Designing a minibinder for the N-terminal edge of YbgC

The chemical problem at this site is that exposed hydrophobic side chains sit among backbone groups that need hydrogen-bond partners once water is displaced. The target is the bacterial acyl-CoA thioester hydrolase YbgC, and a 67-residue helical binder has to cover its N-terminal loop, the following strand and a nearby helical patch. All structures and outcomes here are predictions, with no measured affinities behind them.

Target sequence: MSAMPEFEFIWQVRVYYEDTDAAGVVYYANYLKFMERARTEWLRALGVEQTALRDEMGVVFVVRHVTVDYLKPARFNDLLTVLTRIKRLGEARIRFAQTLQCDGVLATSEVEVVCVNALTFKPVRIPEHILQLLE

Starting binder: QSPKKYVALQRKVRKILKKNPEGFEEARKVIEEFAEEGGDDELDKLYAKSVARYVRKVERLRKKEQQ

The predicted pose of the binder on its target:
């Protein structure tokens, strides 16, 4: 059988003053925002429209679990590269592996999102057409 | 927009390598065409380099499978 490793998605984020604290470095919680933007833009590029999922199908993706290793600070005006890949694709869950880089690795993470009913927040199956776009 | 073109490139390369286990030259040609269309755009250059690294990785892994 021929190997077919997963592709990585690349997204870039410029650090603005609004992202930094008094020390001039990115406040650690804002790394989560950069990672979320990258996941959103990857889904958009794949053809997944999250507003349509919510408005037309009554489902949303929610973060259930995040682990992050913070290795180096990011600073005002850095151009960060966010690398995103799918580590596991389940029927209701997606586990992402993400890396933030700027002249080396700044942080690594794993993020598990779950497709849920928008009103009850109980897990539901990812719509089939969305699963096909993610494969 | 460049992200959609990048995903399209990835899908095209994946299709080539899935259909033909030794399709590395065909995959590289598609990447070169993408890079030519992007010209001097830095993001498109980054995307082309990323997919090229992917092709080298697949080639390396498949060579190990034959040994």
């Amino acid at each position: 059988m021929s190997a077919m490793p997963e592709f990585e998605f690349i997204w870039q984020v410029r650090v603005y003053y609004e992202d930094t604290d008094a020390a001039g470095v990115v406040y650690y919680a804002n790394y989560l925002k950069f990672m979320e933007r990258a996941r959103t833009e990857w889904l958009r590029a794949l053809g997944v429209e999250q507003t349509a999922l919510r408005d037309e199908m009554g489902v949303v993706f929610v973060v259930r679990h995040v682990t992050v290793d913070y290795l180096k600070p990011a600073r005002f005006n850095d151009l960060l590269t966010v690398l995103t890949r799918i580590k596991r694709l389940g029927e209701a869950r997606i586990r992402f592996a993400q890396t933030l880089q700027c002249d080396g690795v700044l942080a690594t993470s794993e993020v598990e999102v779950v497709c849920v009913n928008a009103l009850t927040f109980k897990p539901v199956r990812i719509p089939e057409h969305i699963l096909q776009l993610l494969e | 927009q460049s992200p959609k073109k990048y995903v399209a490139l990835q899908r095209k390369v994946r299709k080539i390598l899935k259909k033909n286990p030794e399709g590395f030259e065909e995959a590289r040609k598609v990447i070169e065409e993408f890079a030519e269309e992007g010209g001097d755009d830095e993001l498109d250059k980054l995307y082309a380099k990323s997919v090229a690294r992917y092709v080298r990785k697949v080639e390396r892994l498949r060579k190990k499978e034959q040994q």

The binder meets the site with helices 1 and 3. Each candidate is made from the running best, initially this starting design, and judged against it. Residues belong to the binder unless assigned to the target.

1. R14H and Y54W alter both contacting helices. Arg14 in helix 1 lies against target Met4 and Phe7, while Tyr54 in helix 3 touches target Pro5 and Phe7 and hydrogen-bonds to that proline's backbone. The pair is predicted to be harmless but no improvement, so it is not kept. Both replacements preserve those contacts and Trp54 adds target Met4, though Val13, Leu17 and Leu61 each lose a contact. Gains and losses may cancel.

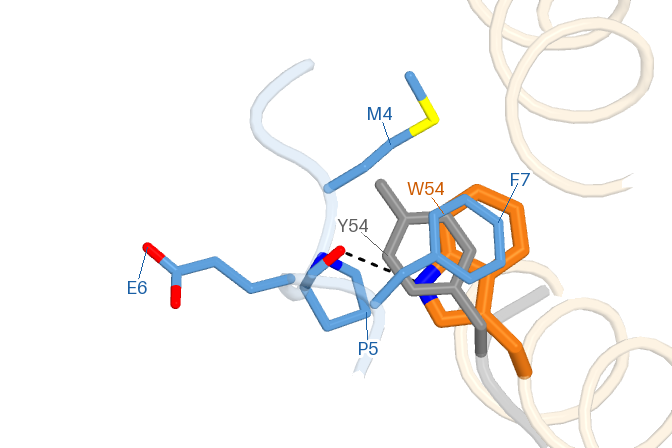
Y54W beside target Met4 to Phe7, with the old side chain gray, the new one orange and target residues blue. Throughout, dashed lines are the polar contacts of just the one model drawn; a bond that most other predictions lack is treated as absent in the text.

2. Y54A removes the tyrosine ring that lies against target Pro5 and Phe7, along with its hydrogen bond. This is predicted to be helpful and gives a new running best. Ala54 touches only target Phe7. Elsewhere, Gln1, Pro3 and Arg11 gain packing against target Trp11, Ala45 and Leu46 respectively, while Tyr6 loses its contacts. A small side chain here may let the whole binder settle more comfortably.

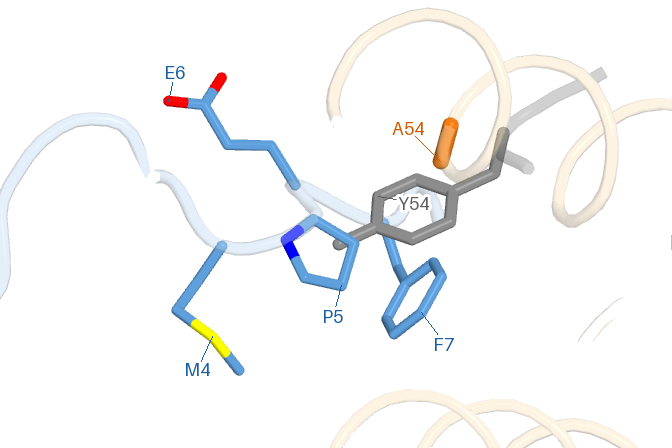
Y54A with target Met4, Pro5, Glu6 and Phe7.

3. R11L comes with Y47W. Arg11 in helix 1 hydrogen-bonds to the backbone of target Leu46 and Leu133, and Tyr47 in helix 3 covers target Phe9 and Ile10, bonding to the latter's backbone. The combination is predicted to be harmful and is dropped. Leu11 has no stable contact, and Trp47 retains only packing against target Ile10. Leucine cannot replace arginine's hydrogen bonds, which is a plausible cause, although the tryptophan may contribute.

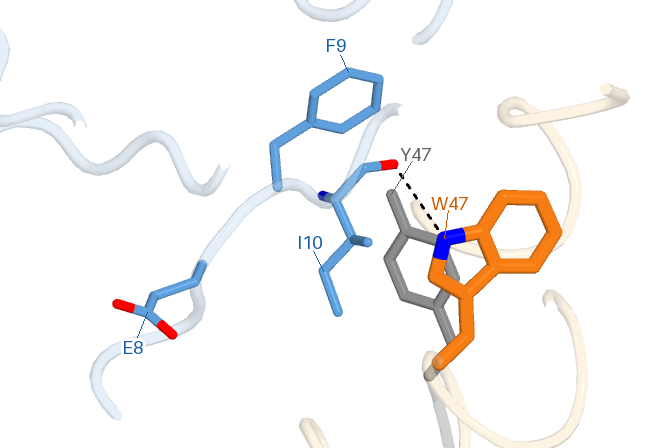
Y47W next to target Glu8, Phe9 and Ile10.

4. Q1D puts an acid at the binder's N-terminus, where Gln1 rests on target Trp11. It is predicted to be harmless, leaving the running best as it is. Asp1 finds no lasting partner, and Pro3 also leaves that tryptophan, suggesting that these peripheral contacts contribute little.

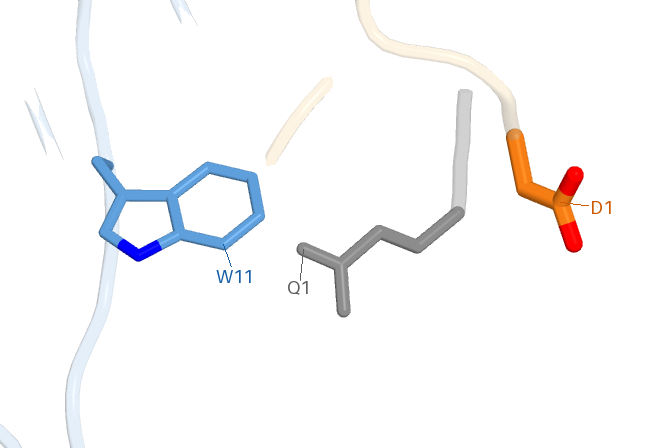
Q1D near target Trp11.

5. V7F and R14F put two aromatic rings on helix 1. Val7 sits against target Ala45 and Leu46, while Arg14 now touches target Phe7 and bonds to the backbone of target Pro5. Together they are predicted to be severely harmful and are discarded. No reliable binding arrangement emerges, so there are no new contacts to interpret. Crowding at position 7 or loss of the arginine could be responsible.

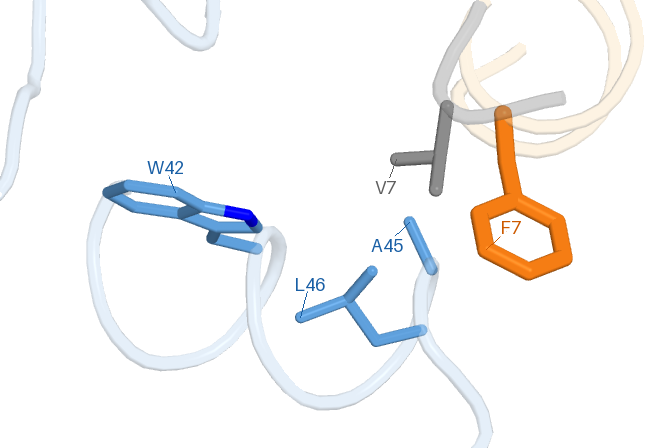
V7F with target Trp42, Ala45 and Leu46.

6. L61V shortens a side chain late in helix 3 that touches target Ala3. The change is predicted to be harmless, and the running best stands. Val61 reaches the same alanine, so leucine's extra length appears unnecessary.

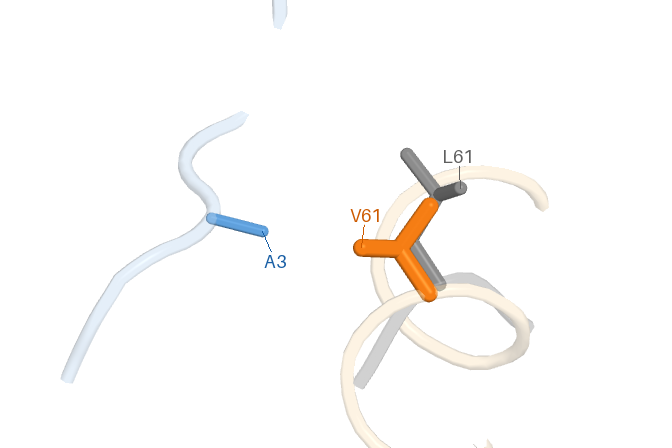
L61V beside target Ala3.

7. V58E and E65T both fall in helix 3, where Val58 contacts target Met4 and Pro5, and Glu65 only grazes the target's first three residues. This candidate is predicted to be harmful and is set aside. Glu58 lies against target Ala3, Met4 and Pro5, while Thr65 makes no persistent contact. Placing a carboxylate against nonpolar side chains probably carries a desolvation cost, though the two changes are not separated.

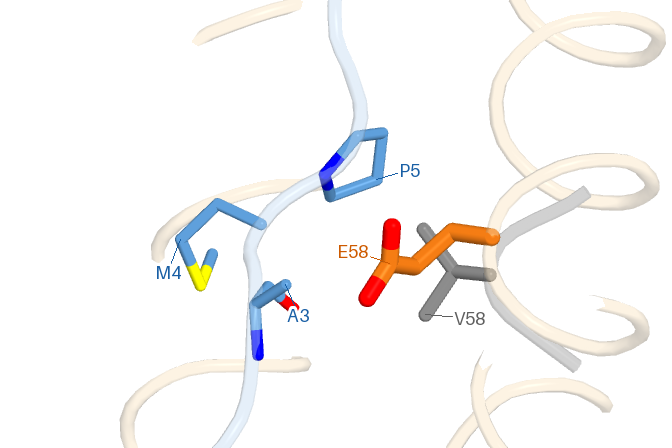
V58E with target Ala3, Met4 and Pro5.

8. V51Y and V58W enlarge two helix 3 valines, the first touching target Phe7 and the second target Met4 and Pro5. The added bulk is predicted to be harmless but is not adopted. Both rings keep those partners, and Trp58 adds target Ala3 and a hydrogen bond to the backbone of target Ser2. Gln10 and Arg14 lose their bonds to the target backbone, which may offset the gains.

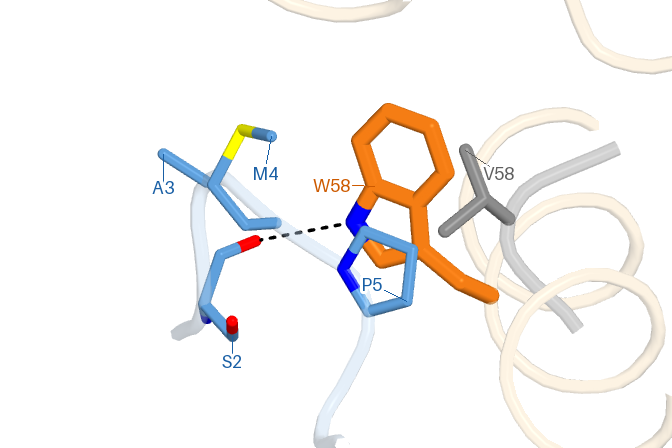
V58W alongside target Ser2 to Pro5.

9. R14F is paired with Y47L. Arg14 contacts target Pro5 and Phe7, Tyr47 contacts target Phe9 and Ile10, and both bond to the target backbone. Predicted to be very harmful, the pair goes no further. The binder cannot be placed on the target with confidence. Sharing R14F with candidate 5 makes that change a suspect, but neither candidate isolates it.

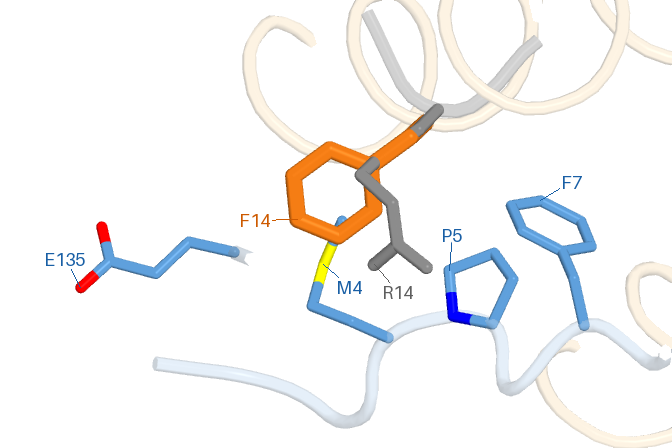
R14F with target Met4, Pro5, Phe7 and Glu135.

10. Q10K replaces the helix 1 glutamine that lies on target Phe7 and hydrogen-bonds to the backbone of target Glu8. This single change is predicted to be strongly harmful, so glutamine stays. Lys10 keeps the packing but loses the bond, and Arg11 lets go of target Leu46. Candidate 8 tolerates losing the same Gln10 bond, so the added charge and the disturbance of Arg11 may matter too.

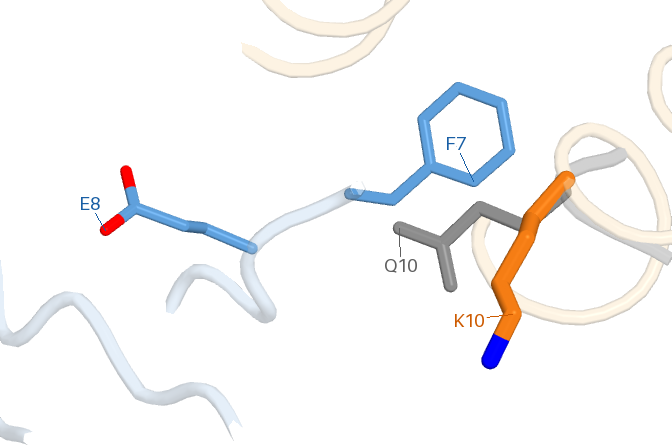
Q10K next to target Phe7 and Glu8.

11. K5D reverses the charge of a helix 1 residue with no regular target contact, and V58A trims the valine on target Met4 and Pro5. The pair is predicted to be helpful, and both join Y54A in the running best. Ala58 keeps the valine's partners, Arg14 and Leu17 gain target Met4, and Ala54 gains target Pro5, although Arg14 loses its hydrogen bond. Closer seating of the target loop or the altered charge could explain the benefit.

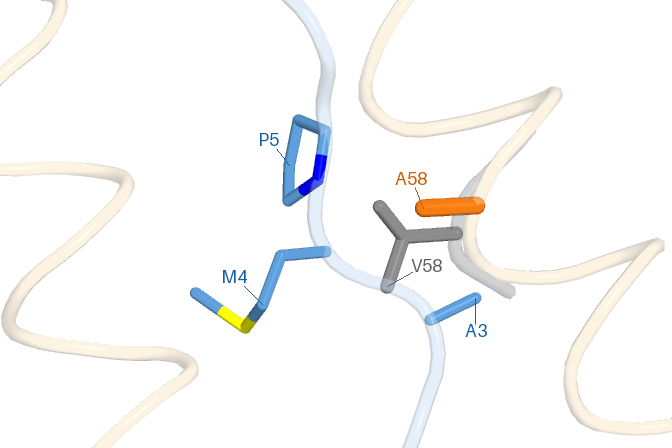
V58A beside target Ala3, Met4 and Pro5.

12. A54V adds a branched side chain where Ala54 meets target Pro5 and Phe7. It is predicted to be harmful, and alanine is retained. Val54 touches the same residues, but Leu17 leaves target Pro5 and Tyr47 loses part of its hold on the strand as Tyr6 engages it. With tyrosine also trailing alanine, the likely lesson is that this position prefers little bulk.

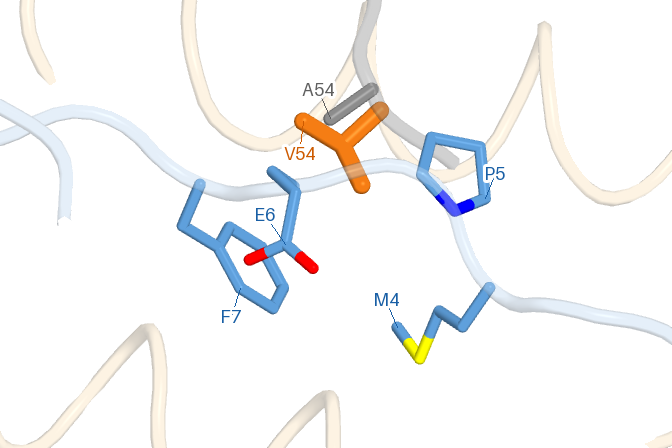
A54V with target Met4 to Phe7.

13. R62N changes the helix 3 arginine that touches target Ser2 and Ala3 and bonds to the latter's backbone. The swap is predicted to be harmless and is not carried forward. Asn62 reproduces those contacts, suggesting that neither length nor positive charge is required.

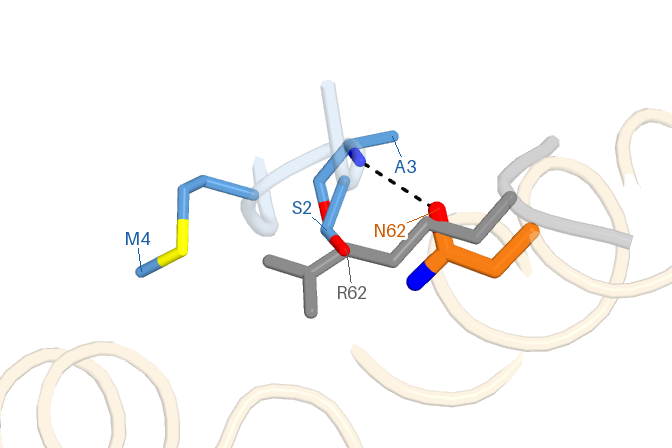
R62N near target Ser2, Ala3 and Met4.

14. P3K replaces the proline at the start of helix 1, which rests on target Phe9. The change is predicted to be highly harmful and is rejected. Lys3 keeps that contact and adds target Trp11 and Glu41, so the contacts do not explain the result. Proline's compact, rigid ring may help shape the start of the helix.

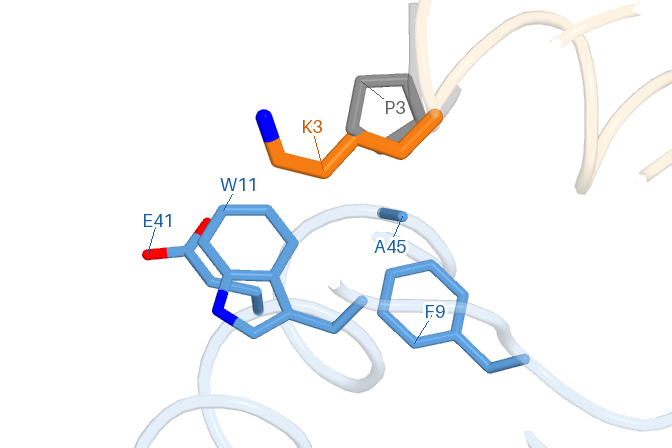
P3K with target Phe9, Trp11, Glu41 and Ala45.

15. R14Q and E65V replace the arginine lying across target Met4 and Phe7 and the glutamate that skims the target's N-terminus. They are predicted to be harmful together, and neither is kept. Gln14 reaches only target Phe7, Val65 has no stable partner, and Leu61 and Arg62 lose contacts at the tip of the target loop. Poorer coverage of that loop is a likely reason, with either change potentially contributing.

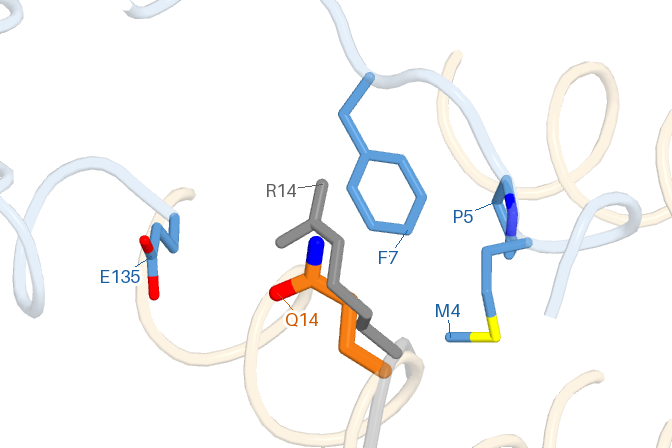
R14Q beside target Met4, Pro5, Phe7 and Glu135.

16. K4M and R62E remove two positive charges, from helix 1 against target Ala45 and from helix 3 against target Ser2 and Ala3. This is predicted to be harmless, with no change to the running best. Both new side chains merely brush those partners, and the hydrogen bond from position 62 disappears, so these contacts seem dispensable. Tyr47 also loses its bond to target Ile10, perhaps compensated by Tyr6 bonding to target Glu8.

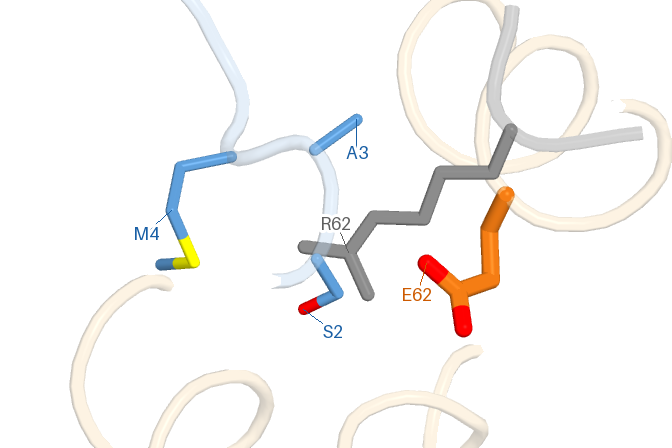
R62E with target Ser2, Ala3 and Met4.

17. A58F installs a ring where Ala58 touches target Met4 and Pro5. It is predicted to be harmless but offers no gain, so alanine remains. Phe58 also reaches target Ala3, and Tyr6 again takes up strand contacts as Tyr47 gives some up. This tolerance argues against small size at position 58 being the whole explanation for candidate 11.

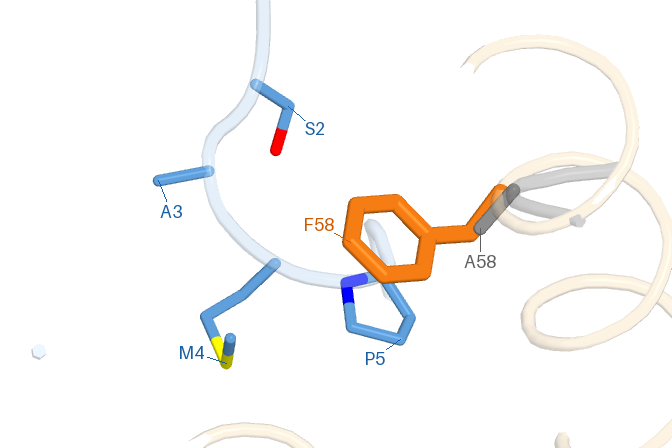
A58F alongside target Ser2 to Pro5.

18. K15R changes a helix 1 lysine with no consistent target contact, and Y47R replaces the tyrosine that covers target Phe9 and Ile10 and bonds to the strand backbone. The pair is predicted to be helpful and is carried forward. Arg15 stays off the interface, while Arg47 lies against target Ile10 and bonds to its backbone. Tyr6 gains target Phe9 and Ile10 plus a bond to the backbone of target Glu8, though binder Leu46 leaves the strand. Arginine may let positions 6 and 47 engage together, but a contribution from K15R cannot be excluded.

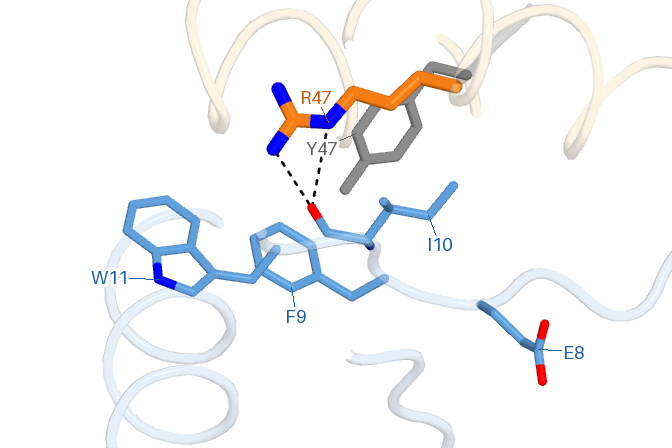
Y47R with target Glu8 to Trp11.

Candidate 18 is the overall best, carrying K5D, K15R, Y47R, Y54A and V58A. It is predicted to be far better than the start, with a confidently modelled interface.

Final binder: QSPKDYVALQRKVRRILKKNPEGFEEARKVIEEFAEEGGDDELDKLRAKSVARAVRKAERLRKKEQQ

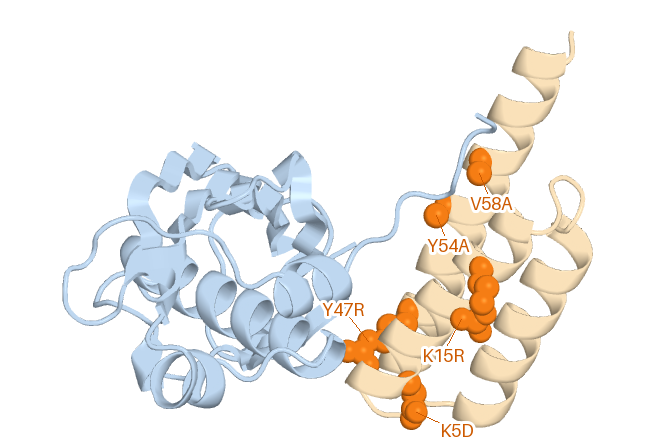
The final complex, with the target pale blue, the binder pale orange and side chains that differ from the start as orange spheres.

The predictions favor a binder that combines hydrogen bonds to the target backbone with close nonpolar packing. On helix 1, that means an amide at Gln10 for target Glu8, a long donor at Arg11 for target Leu46 and Leu133, and the reach of Arg14 across target Met4 and Phe7. Compact Pro3 and Val7 cover target Phe9 and the neighboring helix, with aromatic Tyr6 along the strand. The evidence is most direct for positions 3 and 10, since 7, 11 and 14 change only in pairs.

On helix 3, the predictions favor alanine at 54 and a side chain at 47 that can both pack and donate a hydrogen bond, as arginine does. Position 58 accepts small or large hydrophobic residues, and positions 1, 4, 61 and 62 tolerate the replacements tried. They disfavor lysine at 3 or 10 and bulk at 54 and, less certainly, phenylalanine at 7 or 14, leucine at 11, glutamine at 14 and an acid at 58.